Recognizing a strand edge and its neighboring helices on a pterin kinase

An exposed beta strand offers backbone hydrogen bonds, but water satisfies those groups too, so a binder must meet the strand in register and also suit the side chains around it. On 2-amino-4-hydroxy-6-hydroxymethyldihydropteridine diphosphokinase, an enzyme of folate synthesis, the site mixes acidic, basic and aromatic groups across strands and short helices. The structures and effects described here come from a prediction model and may not reflect real binding.

Target sequence: MALATIGVGANLGAPCENVERAIEALRELGALTARSSLYRSAPWGKREQPEFINAVARIETTLAPRALLASLQGIERRLGRVPGERWGPRAIDLDILLYDDLGFEDDALRIPHRELFERAFVLVPLAEIDASFEAWRNALPLVERATVERIVMPAE

Starting 65-residue minibinder: MSKKSKKETAAVALIIRRRKNYERNHKIVMELMPPGAPVEMPLSLWLSDDPEAVKAHLKRLKEQQ

Backbone model:
Amino acid sequence: MALATIGVGANLGAPCENVERAIEALRELGALTARSSLYRSAPWGKREQPEFINAVARIETTLAPRALLASLQGIERRLGRVPGERWGPRAIDLDILLYDDLGFEDDALRIPHRELFERAFVLVPLAEIDASFEAWRNALPLVERATVERIVMPAE
Amino acid sequence: MSKKSKKETAAVALIIRRRKNYERNHKIVMELMPPGAPVEMPLSLWLSDDPEAVKAHLKRLKEQQ
């Protein structure tokens, strides 16, 4: 059993619904032990671009890193494919952010994920579910931290 | 500065150092390992301020190939 931390992103169709659907699909790969709120992100200063929604989820899995990657890619295809588009946009992105205390790199996979240490859309939701990343979030430049906003859902 | 703020500041300084270590150590890996070669080592070593430990680990990986 390993704790795998998964980044979830969507910017097409109904991106909040797509992120929620992807988080639920992660249960196929192991016990869902934590998940963040949804966060809205946008490139600095750009208003006309599609809204990007991000979250982080954590699963307890028996899958090794490469098998996990392949399974995540399968979920992306199932939930995000537009029929007839080979190179079209994907409704859902799923990334391995962390896998226990593993550091690994080859030509297809990098753990921790390349974006983890530098991007607010990863660190802000990650720090919500893992207090050990609060310092990593707090070390981000203010301009980077300002790119991300938590989506607050009414209690009702 | 409160106790919480001082603890936060020290933790942030450590994190900035670990980011710099990661960048340096990743460059060492890219210099010493064949392109695309799988490199596995604990995250604590990737973040280490001991580049000689990183190099020693890479030497061991090369000997296993």

The binder's first helix lies across target Arg110, Phe117 and the stretch from Ala135 to Ala139. Its Val39, Met41 and Leu43 pair through the backbone with target Glu105, Gly103 and Asp101, respectively. Each design is compared with the incumbent, the best so far.

The first design combines H26M and E40K, and predicted affinity declines from the incumbent. Binder His26 hydrogen-bonds to target Glu105, whereas methionine can only rest against it and Arg110. Binder Lys40 leaves the glutamate's place on target Leu102 and Phe104 for Asp101, and the whole pose shifts. A new salt bridge from binder Glu23 to target Arg110 evidently does not compensate.

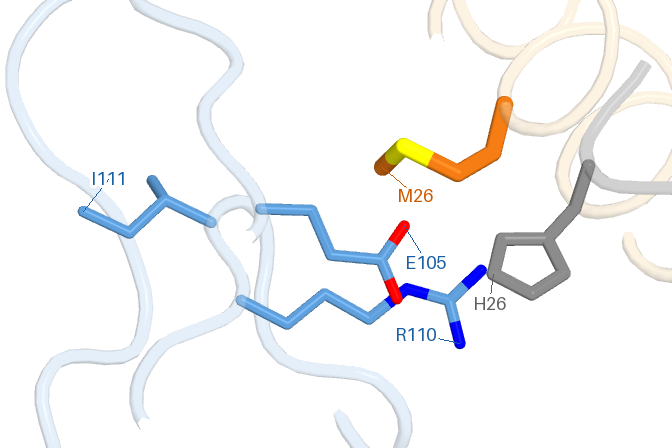
H26M beside target Glu105, Arg110 and Ile111, with the old side chain gray, the new one orange and target residues blue. Here and below, any dashes link polar atoms that lie close in one sampled model; a bond that most other predictions lack is treated as absent in the text.

Within the binder, L47N decreases the expected affinity. Leu47, in the second helix, lies against target Trp136, and with asparagine the model finds no reliable placement for the binder. A polar amide is probably a poor replacement for hydrocarbon beside this ring.

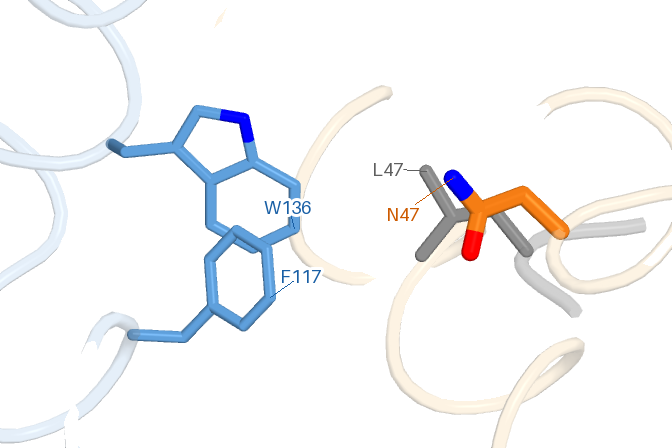
L47N with target Phe117 and Trp136.

The computed effect of A11T with V12I is negligible. Binder residue 11 only grazes target Ala135 in either form, while Ile12 keeps valine's contact with target Ala139 and gives up Asn138. This part of the helix seems to tolerate modest added bulk.

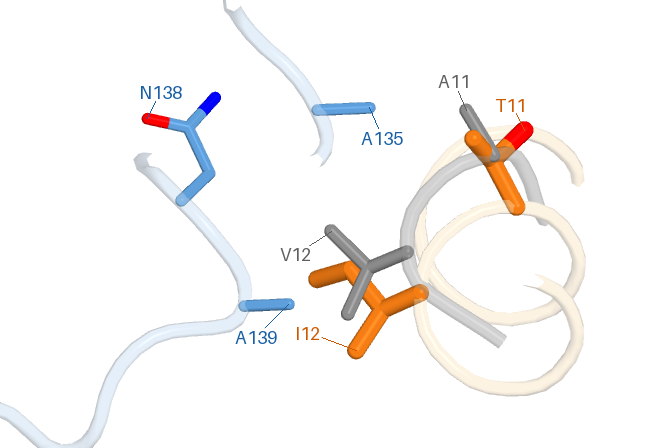
A11T and V12I near target Ala135, Asn138 and Ala139.

For E8Q, the binding outlook is likely neutral. Glutamate and glutamine alike just brush target Asn138, so the charge at this peripheral binder position appears to matter little.

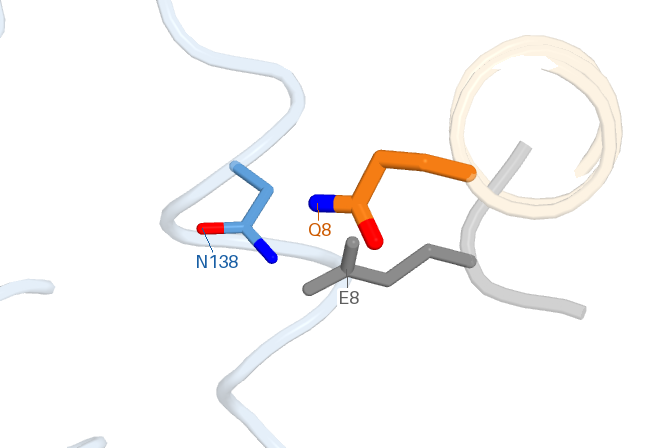
E8Q near target Asn138.

With Y22S and V39K, the binder's predicted hold is weaker. Binder Tyr22 hydrogen-bonds to target Arg110 and lies against it and Phe117, a reach that serine lacks. Binder Val39 pairs with target Glu105, and lysine gives up the beta branching that favors a strand. No convincing complex emerges, and either substitution could be responsible.

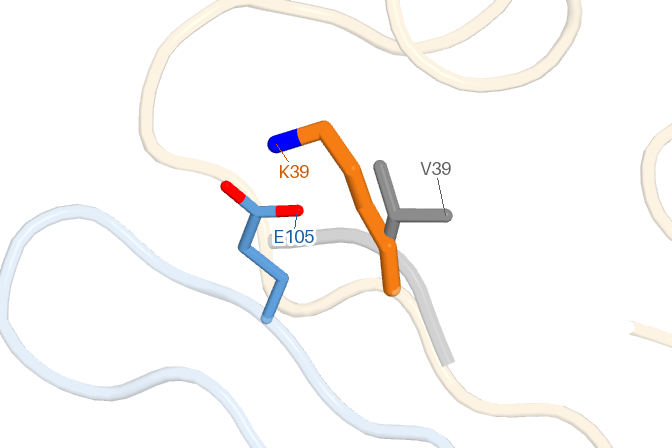
V39K beside target Glu105.

Pairing I16L with W46L brings a predicted improvement over the incumbent. Binder residue 16 still only skims target Ala139. Binder Trp46 lies on target Gly103 and hydrogen-bonds to its backbone, whereas leucine scarcely reaches Gly103 and Pro112. Binder Pro38 and Leu47 also lose their packing on target Phe104 and Trp136, so the contacts do not explain the gain. Both substitutions are carried forward.

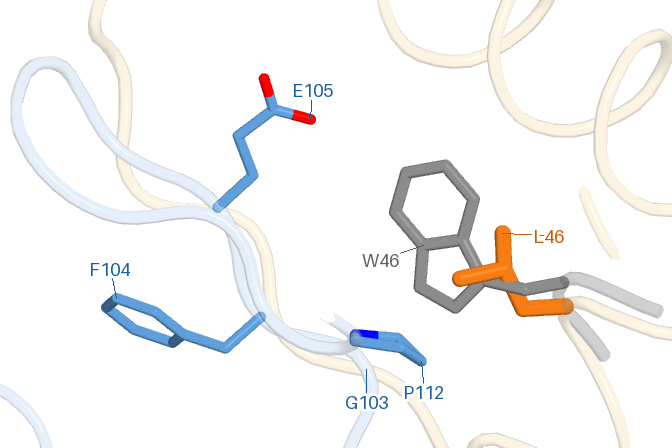
W46L with target Gly103, Phe104, Glu105 and Pro112.

The K6R substitution does not alter the modelled affinity. Neither side chain, near the start of the binder's first helix, makes lasting contact with the target, and the positive charge is conserved.

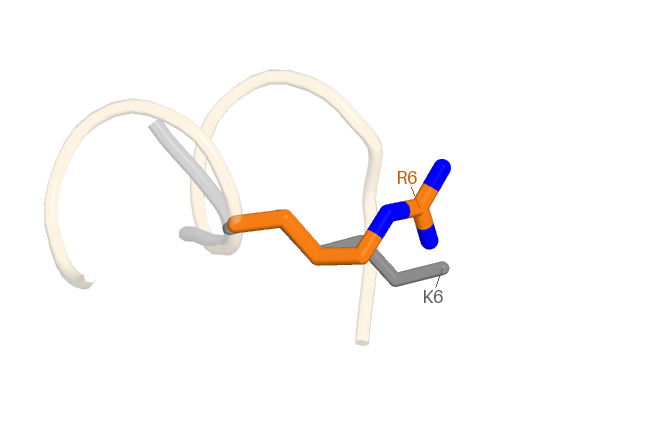
K6R, with no target residue close enough to be drawn.

The expected effect of M41K is strongly detrimental. Binder Met41 pairs with target Gly103 through backbone atoms that lysine also has, yet the variant cannot be placed with confidence. The nonpolar side chain may support the strand in a setting that cannot accommodate a charge.

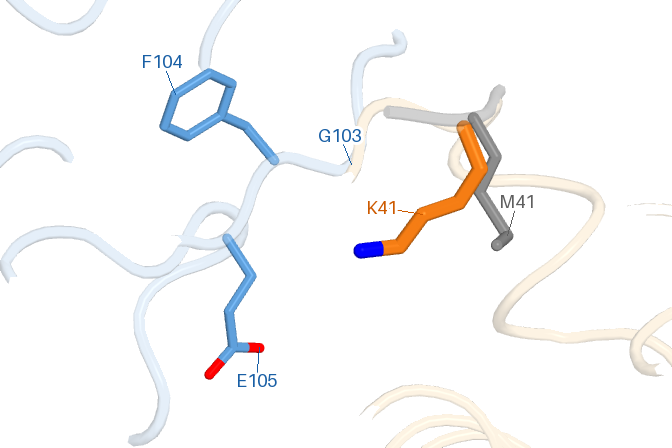
M41K beside target Gly103, Phe104 and Glu105.

For I15N with V39G, the predicted binding outlook is strongly negative. Binder Ile15 covers target Ala135, Trp136 and Ala139, a nonpolar patch ill suited to asparagine. Glycine at binder position 39 probably loosens the strand that meets target Glu105. The model settles on no pose, and the two effects cannot be separated.

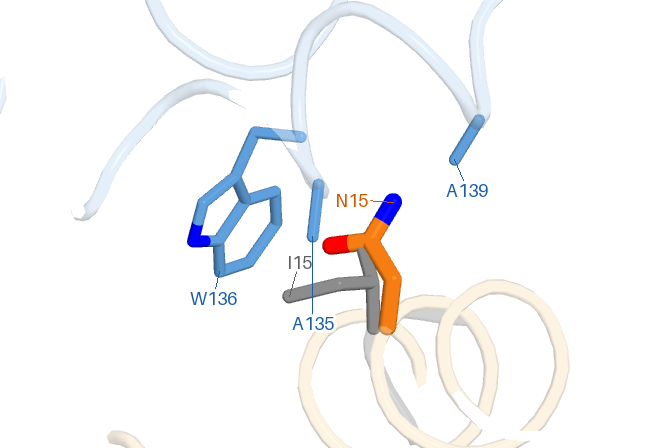
I15N, laid onto the earlier design's pose, with target Ala135, Trp136 and Ala139.

In the design bearing R19M and E40K, the computed hold is far weaker. Binder Arg19 lightly touches target Phe117 and Trp136, binder Glu40 rests on target Leu102, and the variant has no dependable pose. Lysine at 40 has now accompanied two declines, though with a second substitution each time.

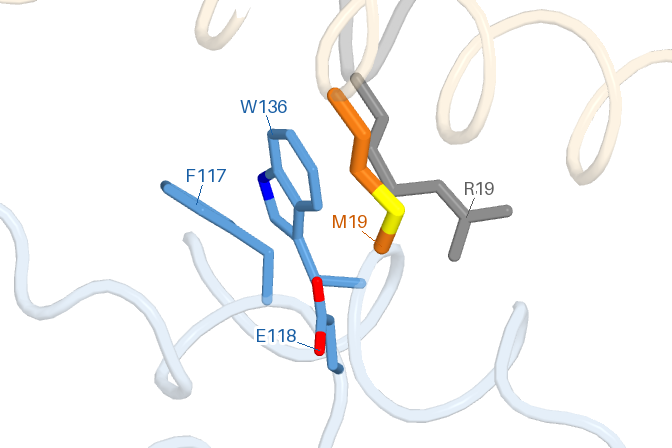
R19M near target Phe117, Glu118 and Trp136.

Combining V12L with E40K gives a steep predicted decline from the incumbent. Binder Leu12 still meets target Ala139, Lys40 still meets target Leu102, and binder His26 even adds a hydrogen bond to target Arg110. These contacts do not account for the loss. Suspicion falls on the recurring lysine, despite the acidic target residues nearby, but it is never tested alone.

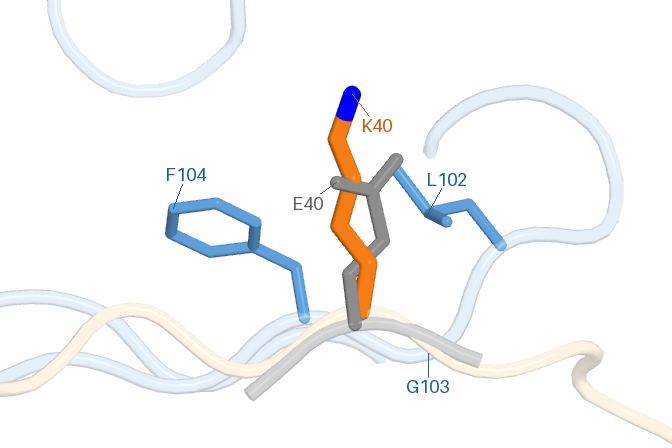
E40K with target Leu102, Gly103 and Phe104.

Together, L16F and R19G sharply decrease the expected affinity. Phenylalanine loses leucine's light touch on target Ala139, and binder Ile15 comes away from that residue too. Glycine gives up arginine's slight contact with target Phe117 and hardly reaches Trp136. A bulky ring and a helix-weakening glycine, one turn apart, could each unsettle the binder's first helix.

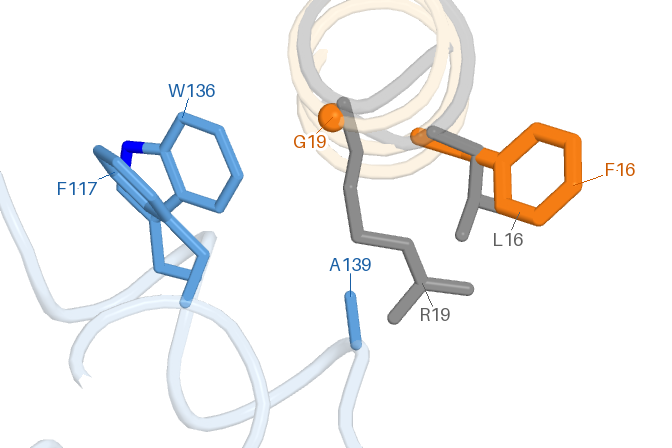
L16F and R19G near target Phe117, Trp136 and Ala139.

The modelled effect of E40S with L43Q is detrimental. Binder Ser40 only grazes target Leu102, Gly103 and Phe104, where glutamate packs on Leu102. Binder Gln43 retains leucine's backbone bond to target Asp101 and its contacts with Asp101 and Pro112. The cost may lie in thinner coverage at 40, a polar group against the proline ring, or both.

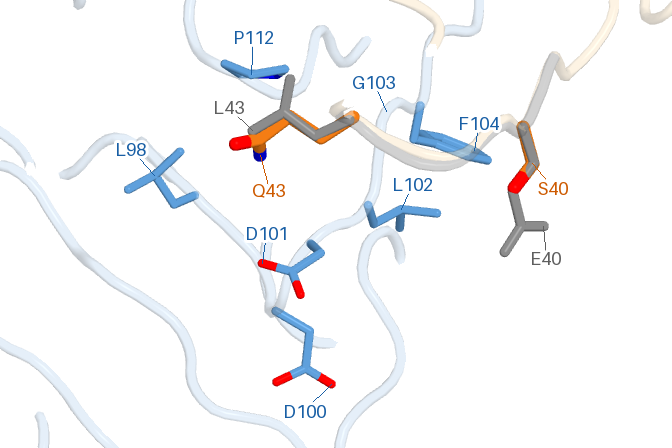
E40S and L43Q along target Asp101 to Phe104 and beside Pro112.

For P38T with E40M, the binding outlook is likely positive. Binder Thr38 settles on target Phe104, whereas proline only skirts Glu105 and Asp106. Binder Met40 spans target Leu102 and Phe104, plausibly a better match for these nonpolar groups than a carboxylate. Elsewhere, binder Arg19 gains packing on target Phe117, and binder Val29 and Met30 on target Glu105. The substitutions share the credit and enter the incumbent together.

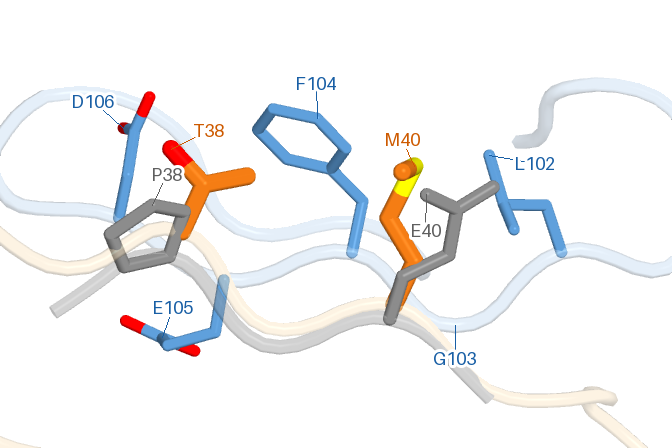
P38T and E40M along target Leu102 to Asp106.

With M33Q and L43E, the binder's expected hold is much weaker. Methionine in the binder's loop lies on target Glu105, which glutamine hardly touches. Binder Glu43 preserves the backbone bond and packing of leucine, but sets a negative charge beside target Asp101 and Pro112. Repulsion or poor solvation may contribute, even though binder Glu23 gains a salt bridge to target Arg110.

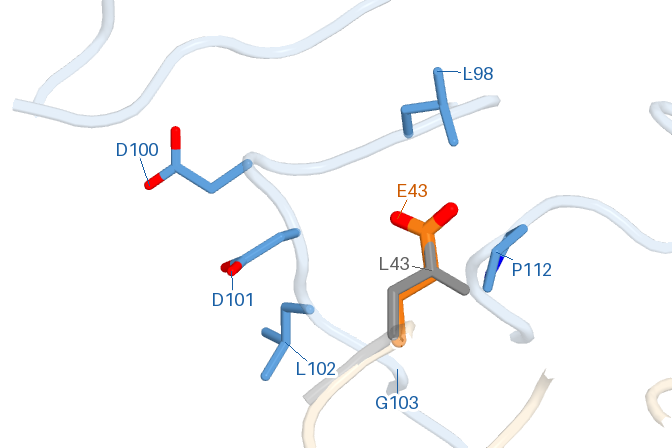
L43E with target Asp101, Leu102, Gly103 and Pro112.

The I15A substitution yields a predicted improvement over the incumbent. Alanine keeps isoleucine's contacts with target Ala135 and Trp136 but releases Ala139, which binder Leu16 takes up, while binder Val12 regains target Asn138. A small, nonpolar, helix-favoring residue may let the helix seat more closely, an explanation also compatible with the earlier decline involving asparagine. This substitution is retained.

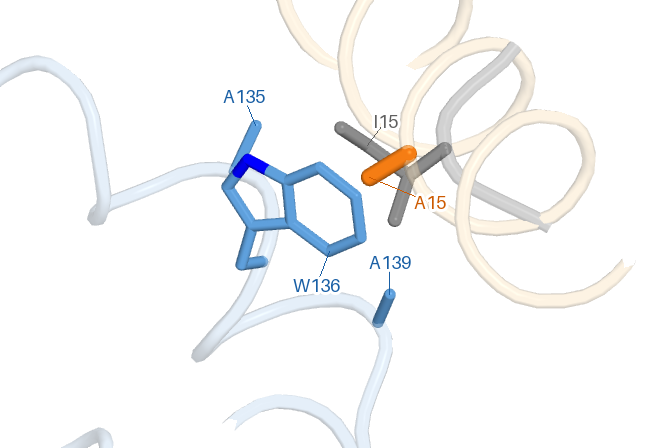
I15A with target Ala135, Trp136 and Ala139.

The best design overall carries I15A, L16 in place of isoleucine (I16L), P38T, E40M and W46L. Its interface is confidently modelled, and its predicted binding is far better than that of the starting design.

Final sequence: MSKKSKKETAAVALALRRRKNYERNHKIVMELMPPGATVMMPLSLLLSDDPEAVKAHLKRLKEQQ

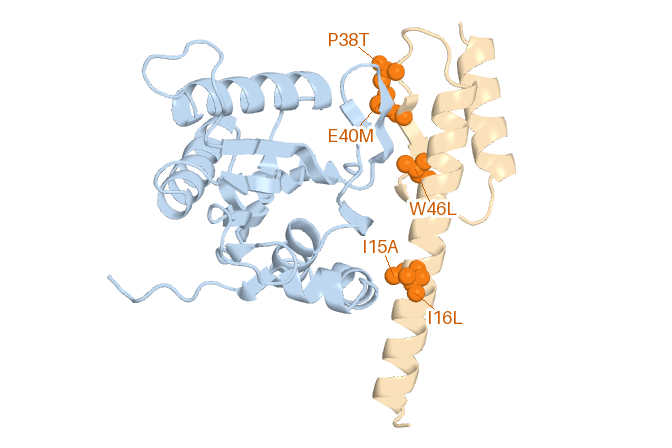
The final complex, with the target pale blue, the binder pale orange and the side chains that differ from the start as orange spheres.

The predictions favor a binder that pairs its backbone with target Asp101, Gly103 and Glu105, using nonpolar residues at its own positions 39, 41 and 43. Methionine at 40 and threonine at 38 together cover target Leu102 and Phe104. Binder Tyr22 and His26 supply rings that both pack and hydrogen-bond around target Arg110 and Glu105. Target Phe117, Trp136 and their neighbors suit a small alanine at binder position 15, aliphatic groups at 12, 16 and 47, and the long arginine at 19. Leucine serves at 46, although its advantage is never isolated.

The clearest things to avoid are lysine at 41 and asparagine at 47, each unfavorable alone in the predictions. Lysine at 40, polar or acidic groups at 43, asparagine at 15 and glycine at 19 or 39 are suspect on the evidence of paired substitutions. Conservative changes at peripheral positions 6, 8 and 11 are expected to do little.